# Side chains at the interface of a minibinder and an Actinomycetes toxin

An arginine on one of the target's strands met the starting binder in two ways, packing against a tryptophan and pairing with a glutamate. The target was a toxin from Actinomycetes, possibly a single domain of it, and the binder was a 73-residue minibinder that engaged it through helices 1 and 3. All structures and binding effects described here were computed, not measured.

Target sequence: MQVHESALKRGLDADEVIRMWKEGTEETMIDDDEPPRYMRLAFDSAGRPWELGALSFGNGARYLVIHAMPARRSVVAKMQRRLK

Starting binder sequence: SMEAVVAKYQRKFDRLPPKFRRQFRKDLEKVKRKAARKIAAGGITQGDIEYIIAEFAAVLWDAEAAMEEAANS

In silico complex, binder last:
């Protein structure tokens, strides 16, 4: 898993993005384009929720996180329904 | 192919509303110039393709986020 610099422009550093992606919710397919886009909900060290967006290469073998933004309330609610 | 990547992301960009096309045009053109240089140089690797895809996708994802923010204000 790698981090593109575009994911860092809203205040997270690369180490935070890596940790947050690994600890985040199960990824949700946003589209099945080529490459497909996936999203995870994750929490920063202050407990604030973020939406992390990634491209999937190699049929899910590799993720490249290219987007991170504070999570919308509707996204938080939707993704929390998927937690076990 | 690199040419197909450029065409695909140009089409996605062209579907944006005019306000956001103006806001993100310079970012898109920068990626297009990187792709054009790789096409002209030849020897394009899969890594080159993935790098350019990521650059395009990041521009469009930022544009989509800007559109969602505006719609929710």

Each candidate carried one mutation and was compared with the running best, initially the starting binder.

## The acidic loop and the strand arginines

K8A shortened binder Lys8, on helix 1, which had formed a salt bridge with target Asp33 and a hydrogen bond to the Glu34 backbone. The candidate was expected to bind about as tightly as the running best. Ala8 made no lasting contact, while binder Glu68 gained packing against target Arg72. The lysine's bonds seemed dispensable.

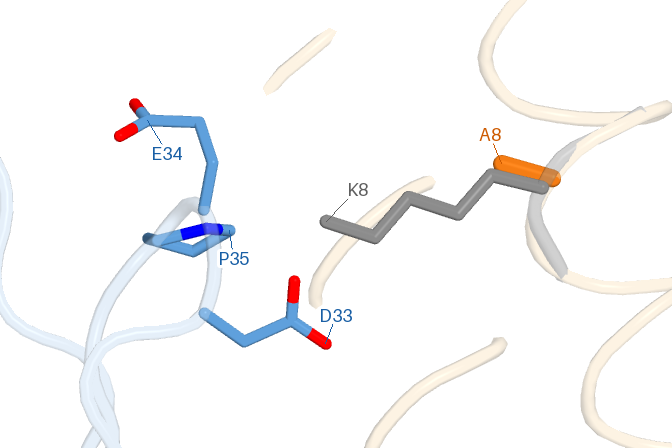
K8A near target Asp33, Glu34 and Pro35, with the old side chain gray, the new one orange and target residues blue. The close-ups each come from a single predicted structure, whose polar contacts are dashed; the text follows the consensus of the predictions, so the two can differ.

E64F put an aromatic ring in place of binder Glu64, the helix 3 partner of target Arg37. Predicted binding was reduced. Phe64 found no stable contact, suggesting that a useful salt bridge had been given up for nothing in return.

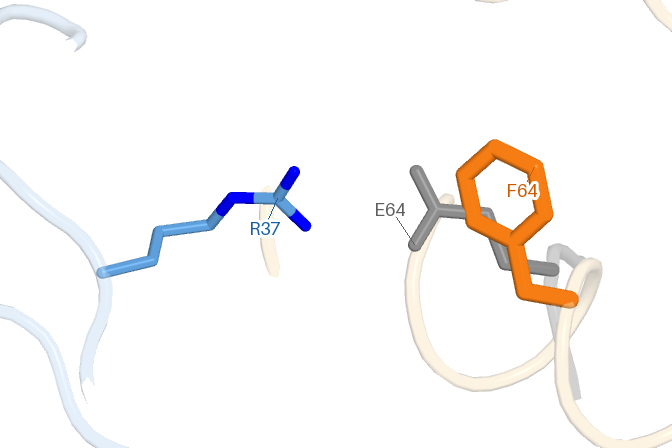
E64F beside target Arg37.

K8R exchanged binder Lys8, with its bonds to target Asp33 and Glu34, for another positive residue. Computed affinity held steady. Arg8 reproduced both the salt bridge and the backbone hydrogen bond, so its broader charged group apparently added little.

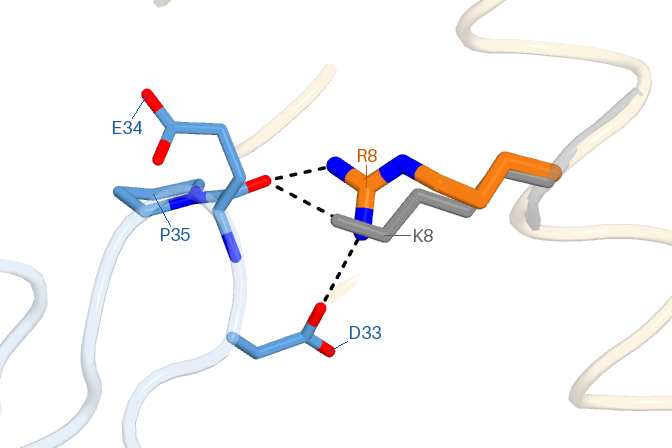
K8R beside target Asp33, Glu34 and Pro35.

E50M removed the charge of binder Glu50, on helix 3, which had rested against target Phe57 and paired with Arg62. The prediction was a roughly neutral change. Met50 kept the packing without the salt bridge, and binder Glu55 lost its hydrogen bond to target His4. Neither polar contact seemed essential.

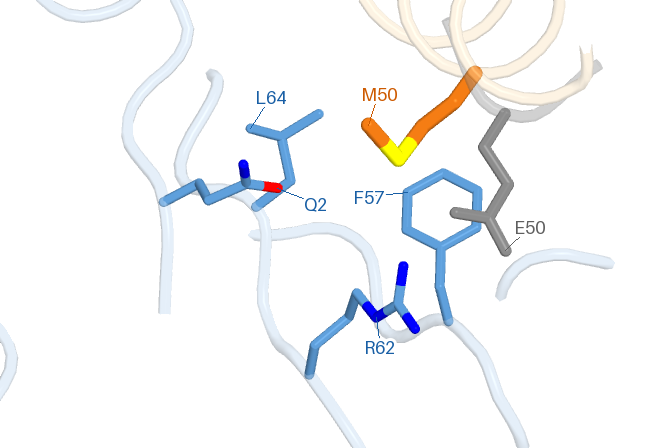
E50M with target Gln2, Phe57, Arg62 and Leu64.

K12R replaced binder Lys12, the other helix 1 residue paired with target Asp33. In the model, the candidate appeared to match the running best. Arg12 made the same salt bridge, as might be expected when charge and reach are largely preserved.

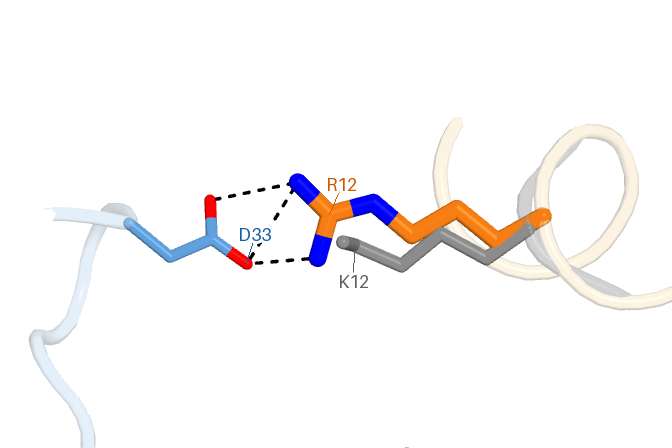
K12R beside target Asp33.

K12Q put a neutral amide where binder Lys12 had paired with target Asp33. The binder was expected to hold on about as tightly. Gln12 formed a hydrogen bond to Asp33 instead, implying that a full positive charge was unnecessary here. The starting binder remained the running best.

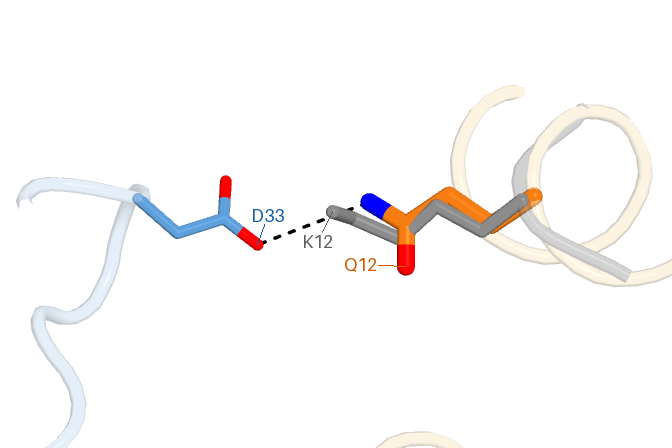
K12Q beside target Asp33.

## The strand surface under helix 3

W61I shrank binder Trp61, which had lain across target Ile30, Arg37, Gly53, Ala54, Ile66 and His67. Predicted binding was sharply reduced. Ile61 reached only Arg37, Ile66 and His67. A short, branched side chain probably could not cover the strands as the broad indole ring had.

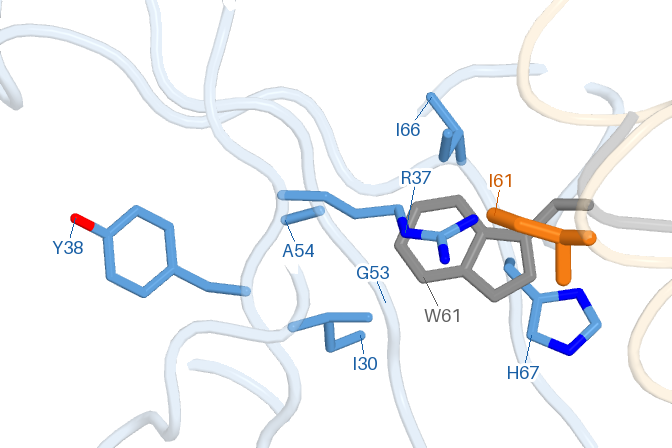
W61I among target Ile30, Arg37, Gly53, Ala54, Ile66 and His67.

I53V trimmed a carbon from binder Ile53, which had leaned on target Pro35. Modelled affinity stayed level. Val53 still met the proline, which apparently sufficed. Binder Glu68 also gained packing with target Arg72 and a hydrogen bond to Ser74, without evident benefit.

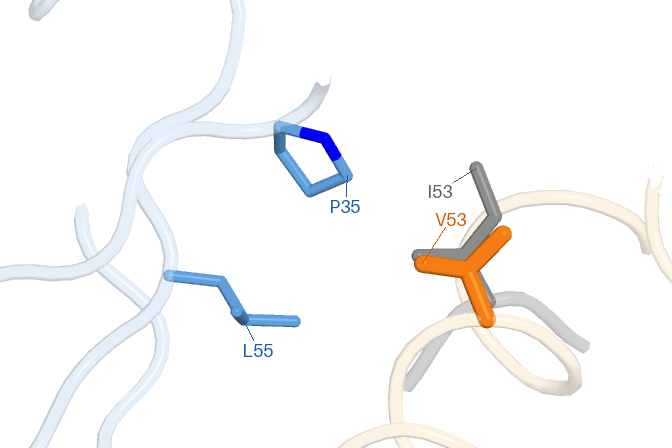
I53V near target Pro35 and Leu55.

A54Y placed a large ring at binder Ala54, which had only grazed target His4, Leu55, Leu64 and Ile66. The calculation marked this as a much worse binder. Tyr54 packed against His4 and Leu64, and binder Asp62 lost its salt bridge to target Arg10. The ring may have been too bulky for the helix to sit comfortably.

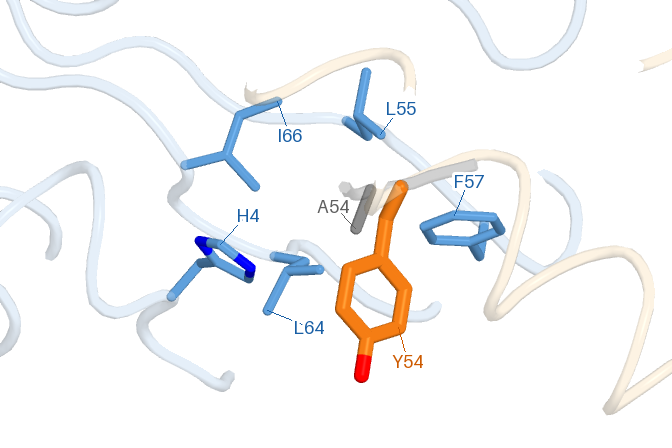
A54Y among target His4, Leu55, Phe57, Leu64 and Ile66.

W61M substituted a flexible chain for binder Trp61, whose ring had spanned the target strands from Ile30 to His67. The candidate was predicted to underperform the running best. Met61 retained target Arg37, Gly53, Ile66 and His67 but missed Ile30 and Ala54, while binder Glu68 gained packing with target Arg72. The predicted order of tryptophan, methionine, then isoleucine suggested that coverage of this surface mattered.

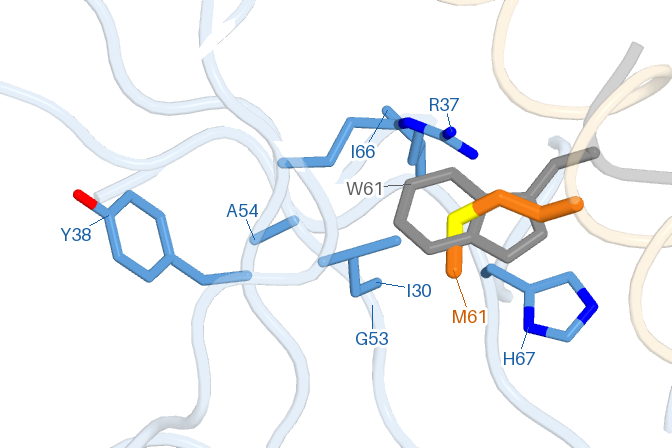
W61M among target Ile30, Arg37, Gly53, Ala54, Ile66 and His67.

I53M offered a longer, unbranched chain where binder Ile53 had touched target Pro35. Binding was expected to be about as tight. Met53 kept that contact, binder Trp61 reached target Met39, and binder Glu68 added contacts with target Arg72 and Ser74. The proline seemed to accept several nonpolar shapes.

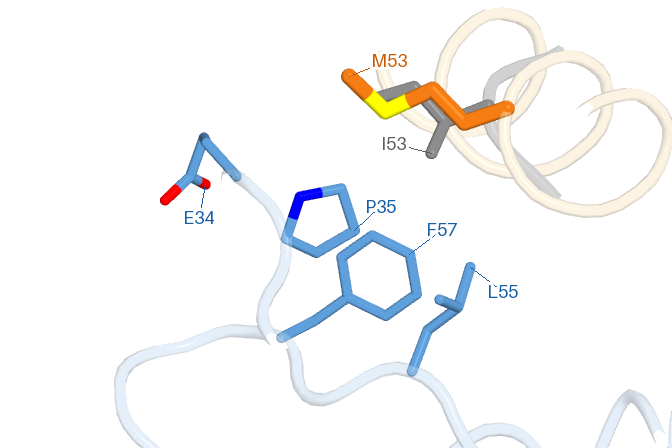
I53M near target Glu34, Pro35, Leu55 and Phe57.

## The patch at target Phe57 and Arg62

E50L introduced a branched hydrocarbon at binder Glu50, which had contacted target Phe57 and Arg62. Computed binding was reduced. Leu50 kept only Phe57. Binder Glu55 and Ala57 lost their respective contacts with target His4 and Leu55, although binder Tyr51 gained target His4 and binder Glu68 gained target Ser74. Since methionine had shed the same salt bridge harmlessly, leucine's shape was a likelier cause than the missing charge.

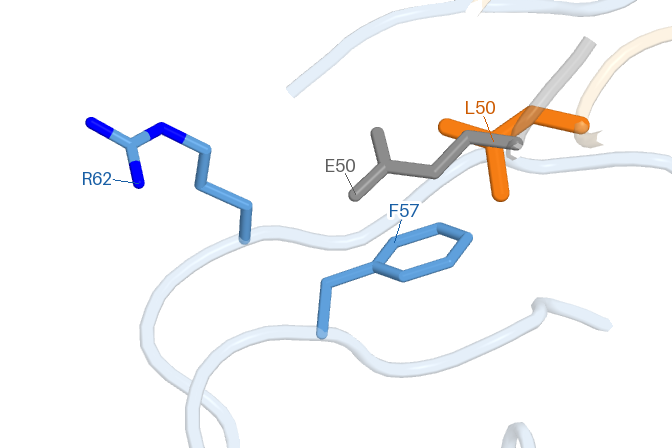
E50L beside target Phe57 and Arg62.

E50Q kept the shape of binder Glu50, against target Phe57, but removed the charge facing Arg62. Predicted affinity held steady. Gln50 preserved the packing and hydrogen-bonded to Arg62, again suggesting that the charge was optional. No mutation had yet been carried forward.

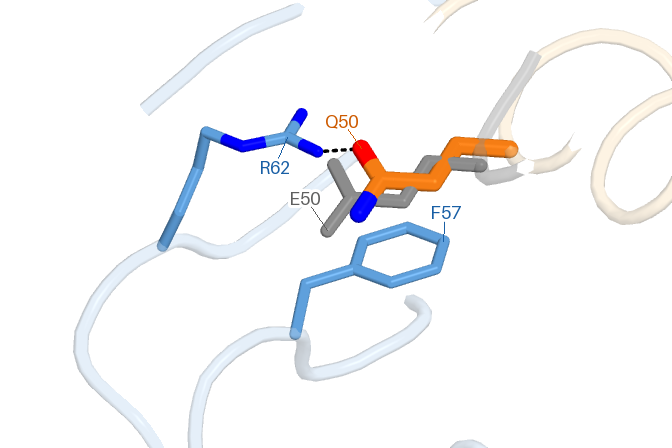
E50Q beside target Phe57 and Arg62.

## The target helices and neighboring loops

A58V enlarged binder Ala58, which had brushed target His4, Ser6 and Ile66. The change was computed to be about neutral. Val58 settled against Ser6 and Ile66, and binder Trp61 reached target Met39, but binder Asp62 lost its pairing with target Arg10. The gains and the loss may have offset each other.

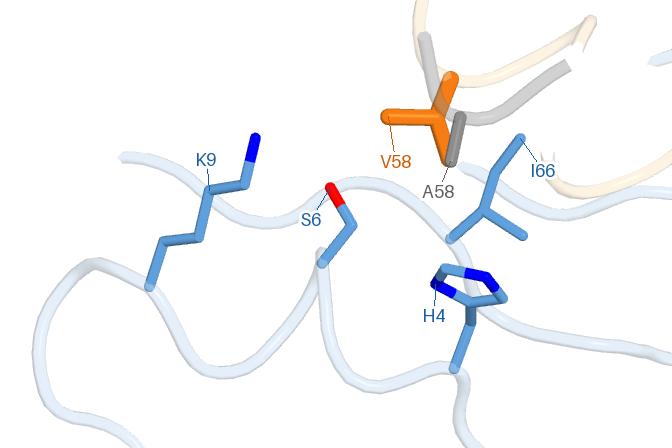
A58V among target His4, Ser6, Lys9 and Ile66.

A65V added two methyl groups to binder Ala65, farther along helix 3 and only faintly in contact with target Arg10, His67 and Met69. The candidate was predicted to outbind the running best and took its place. Val65 packed against target Met69 and Arg72, probably filling space that alanine had left open. Binder Trp61 traded target Ala54 for Met39, and binder Glu68 added contacts with target Arg72 and Ser74. Those secondary gains had also appeared in neutral candidates, making valine's own packing the likelier explanation.

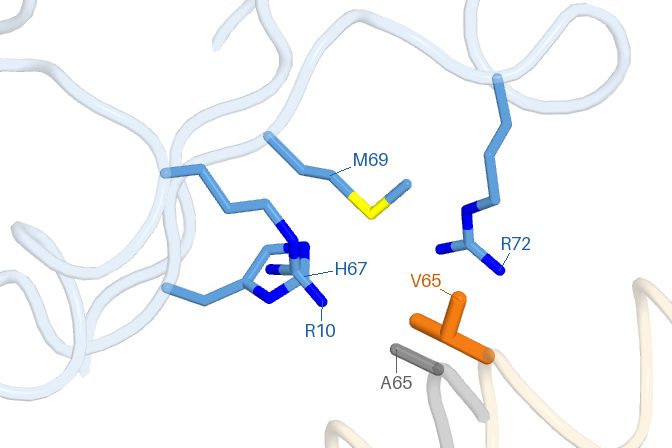
A65V among target Arg10, His67, Met69 and Arg72.

A54I, made on the Val65 design, enlarged binder Ala54, which now rested against target His4. The binder was expected to bind less tightly. Ile54 touched target His4, Leu55, Phe57 and Leu64, while binder Glu68 lost its packing with target Arg72. As with tyrosine, the extra contact may have reflected crowding.

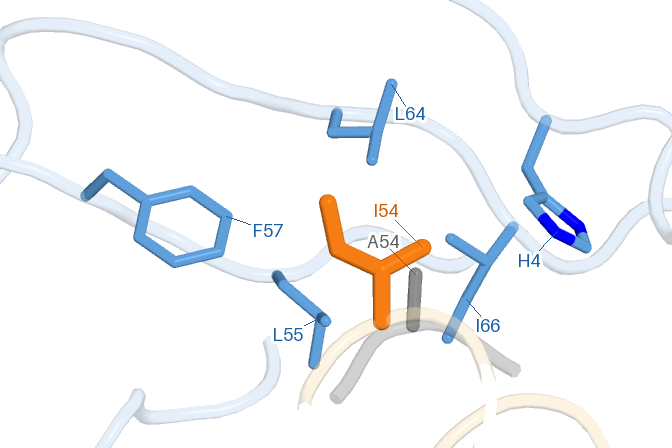
A54I among target His4, Leu55, Phe57, Leu64 and Ile66.

E55S shortened and neutralized binder Glu55, which had packed against and hydrogen-bonded to target His4 while lying near target Glu5. Predicted binding improved, and the mutation joined A65V in the running best. Ser55 kept the hydrogen bond. Target Glu5 gained a salt bridge with binder Lys34, on helix 2, plus packing and a hydrogen bond with binder Tyr51. Removing one of two neighboring negative charges probably eased repulsion and freed Glu5 for these partners.

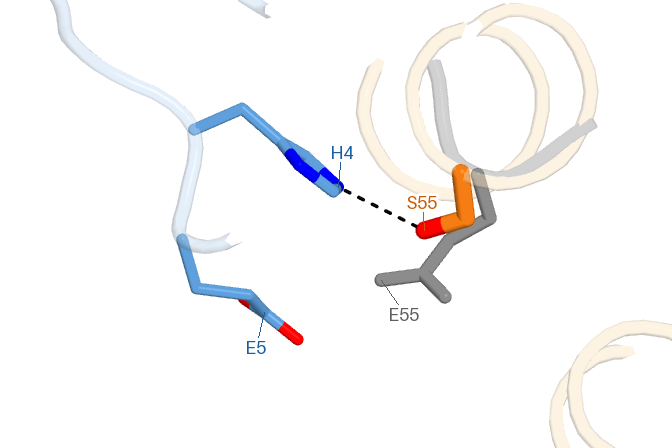
E55S beside target His4 and Glu5.

K12H placed a shorter, mostly uncharged side chain where binder Lys12 had paired with target Asp33. Modelled affinity was essentially unchanged, and the mutation was not kept. His12 scarcely reached Asp33, further suggesting that this salt bridge contributed little on its own.

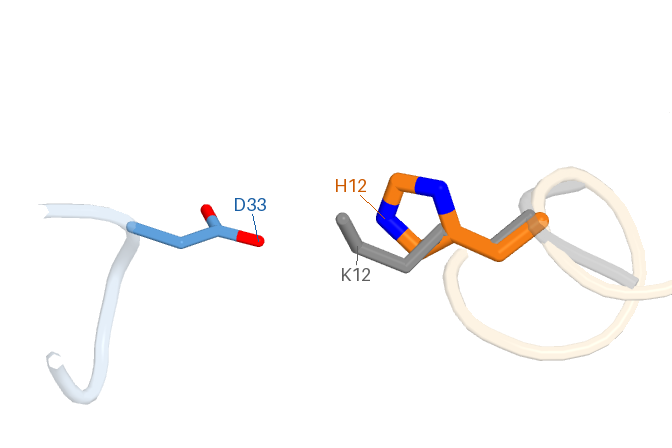
K12H beside target Asp33.

## The whole interface

The best design carried E55S/A65V. It was predicted to bind far better than the starting binder, and its interface was modelled with confidence.

Final binder sequence: SMEAVVAKYQRKFDRLPPKFRRQFRKDLEKVKRKAARKIAAGGITQGDIEYIIASFAAVLWDAEVAMEEAANS

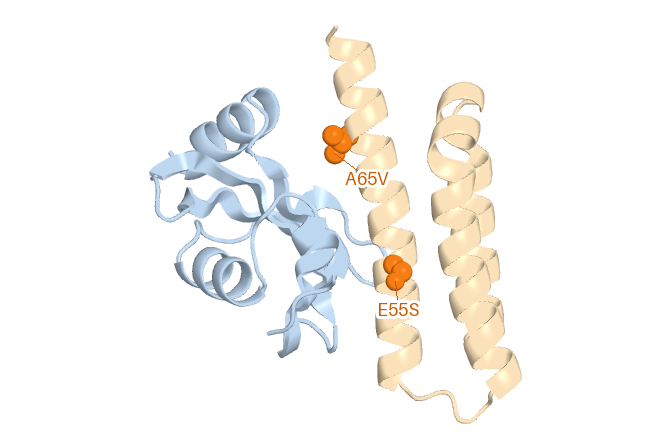
The final complex, with the target pale blue, the binder pale orange and the E55S/A65V side chains as orange spheres.

The predictions favored an interface carried by binder helix 3. Position 61 did best with tryptophan's broad ring across the target strands, and position 64 with an acid facing target Arg37. Position 65 benefited from a modest hydrophobic side chain against target Met69 and Arg72. At position 55, a small, neutral hydrogen-bonding residue suited target His4 and left Glu5 available to binder Lys34 and Tyr51.

Other binder positions were more forgiving. Lys8 and Lys12 each tolerated loss of charge, though they were never changed together. Position 53 accepted isoleucine, valine or methionine, position 58 alanine or valine, and position 50 glutamate, glutamine or methionine.

The predictions argued against shrinking binder Trp61, enlarging binder Ala54, or placing phenylalanine at 64, leucine at 50 or a negative charge at 55. A lightly touching alanine was no guarantee of spare room: added bulk was favored at 65, neutral at 58 and disfavored at 54.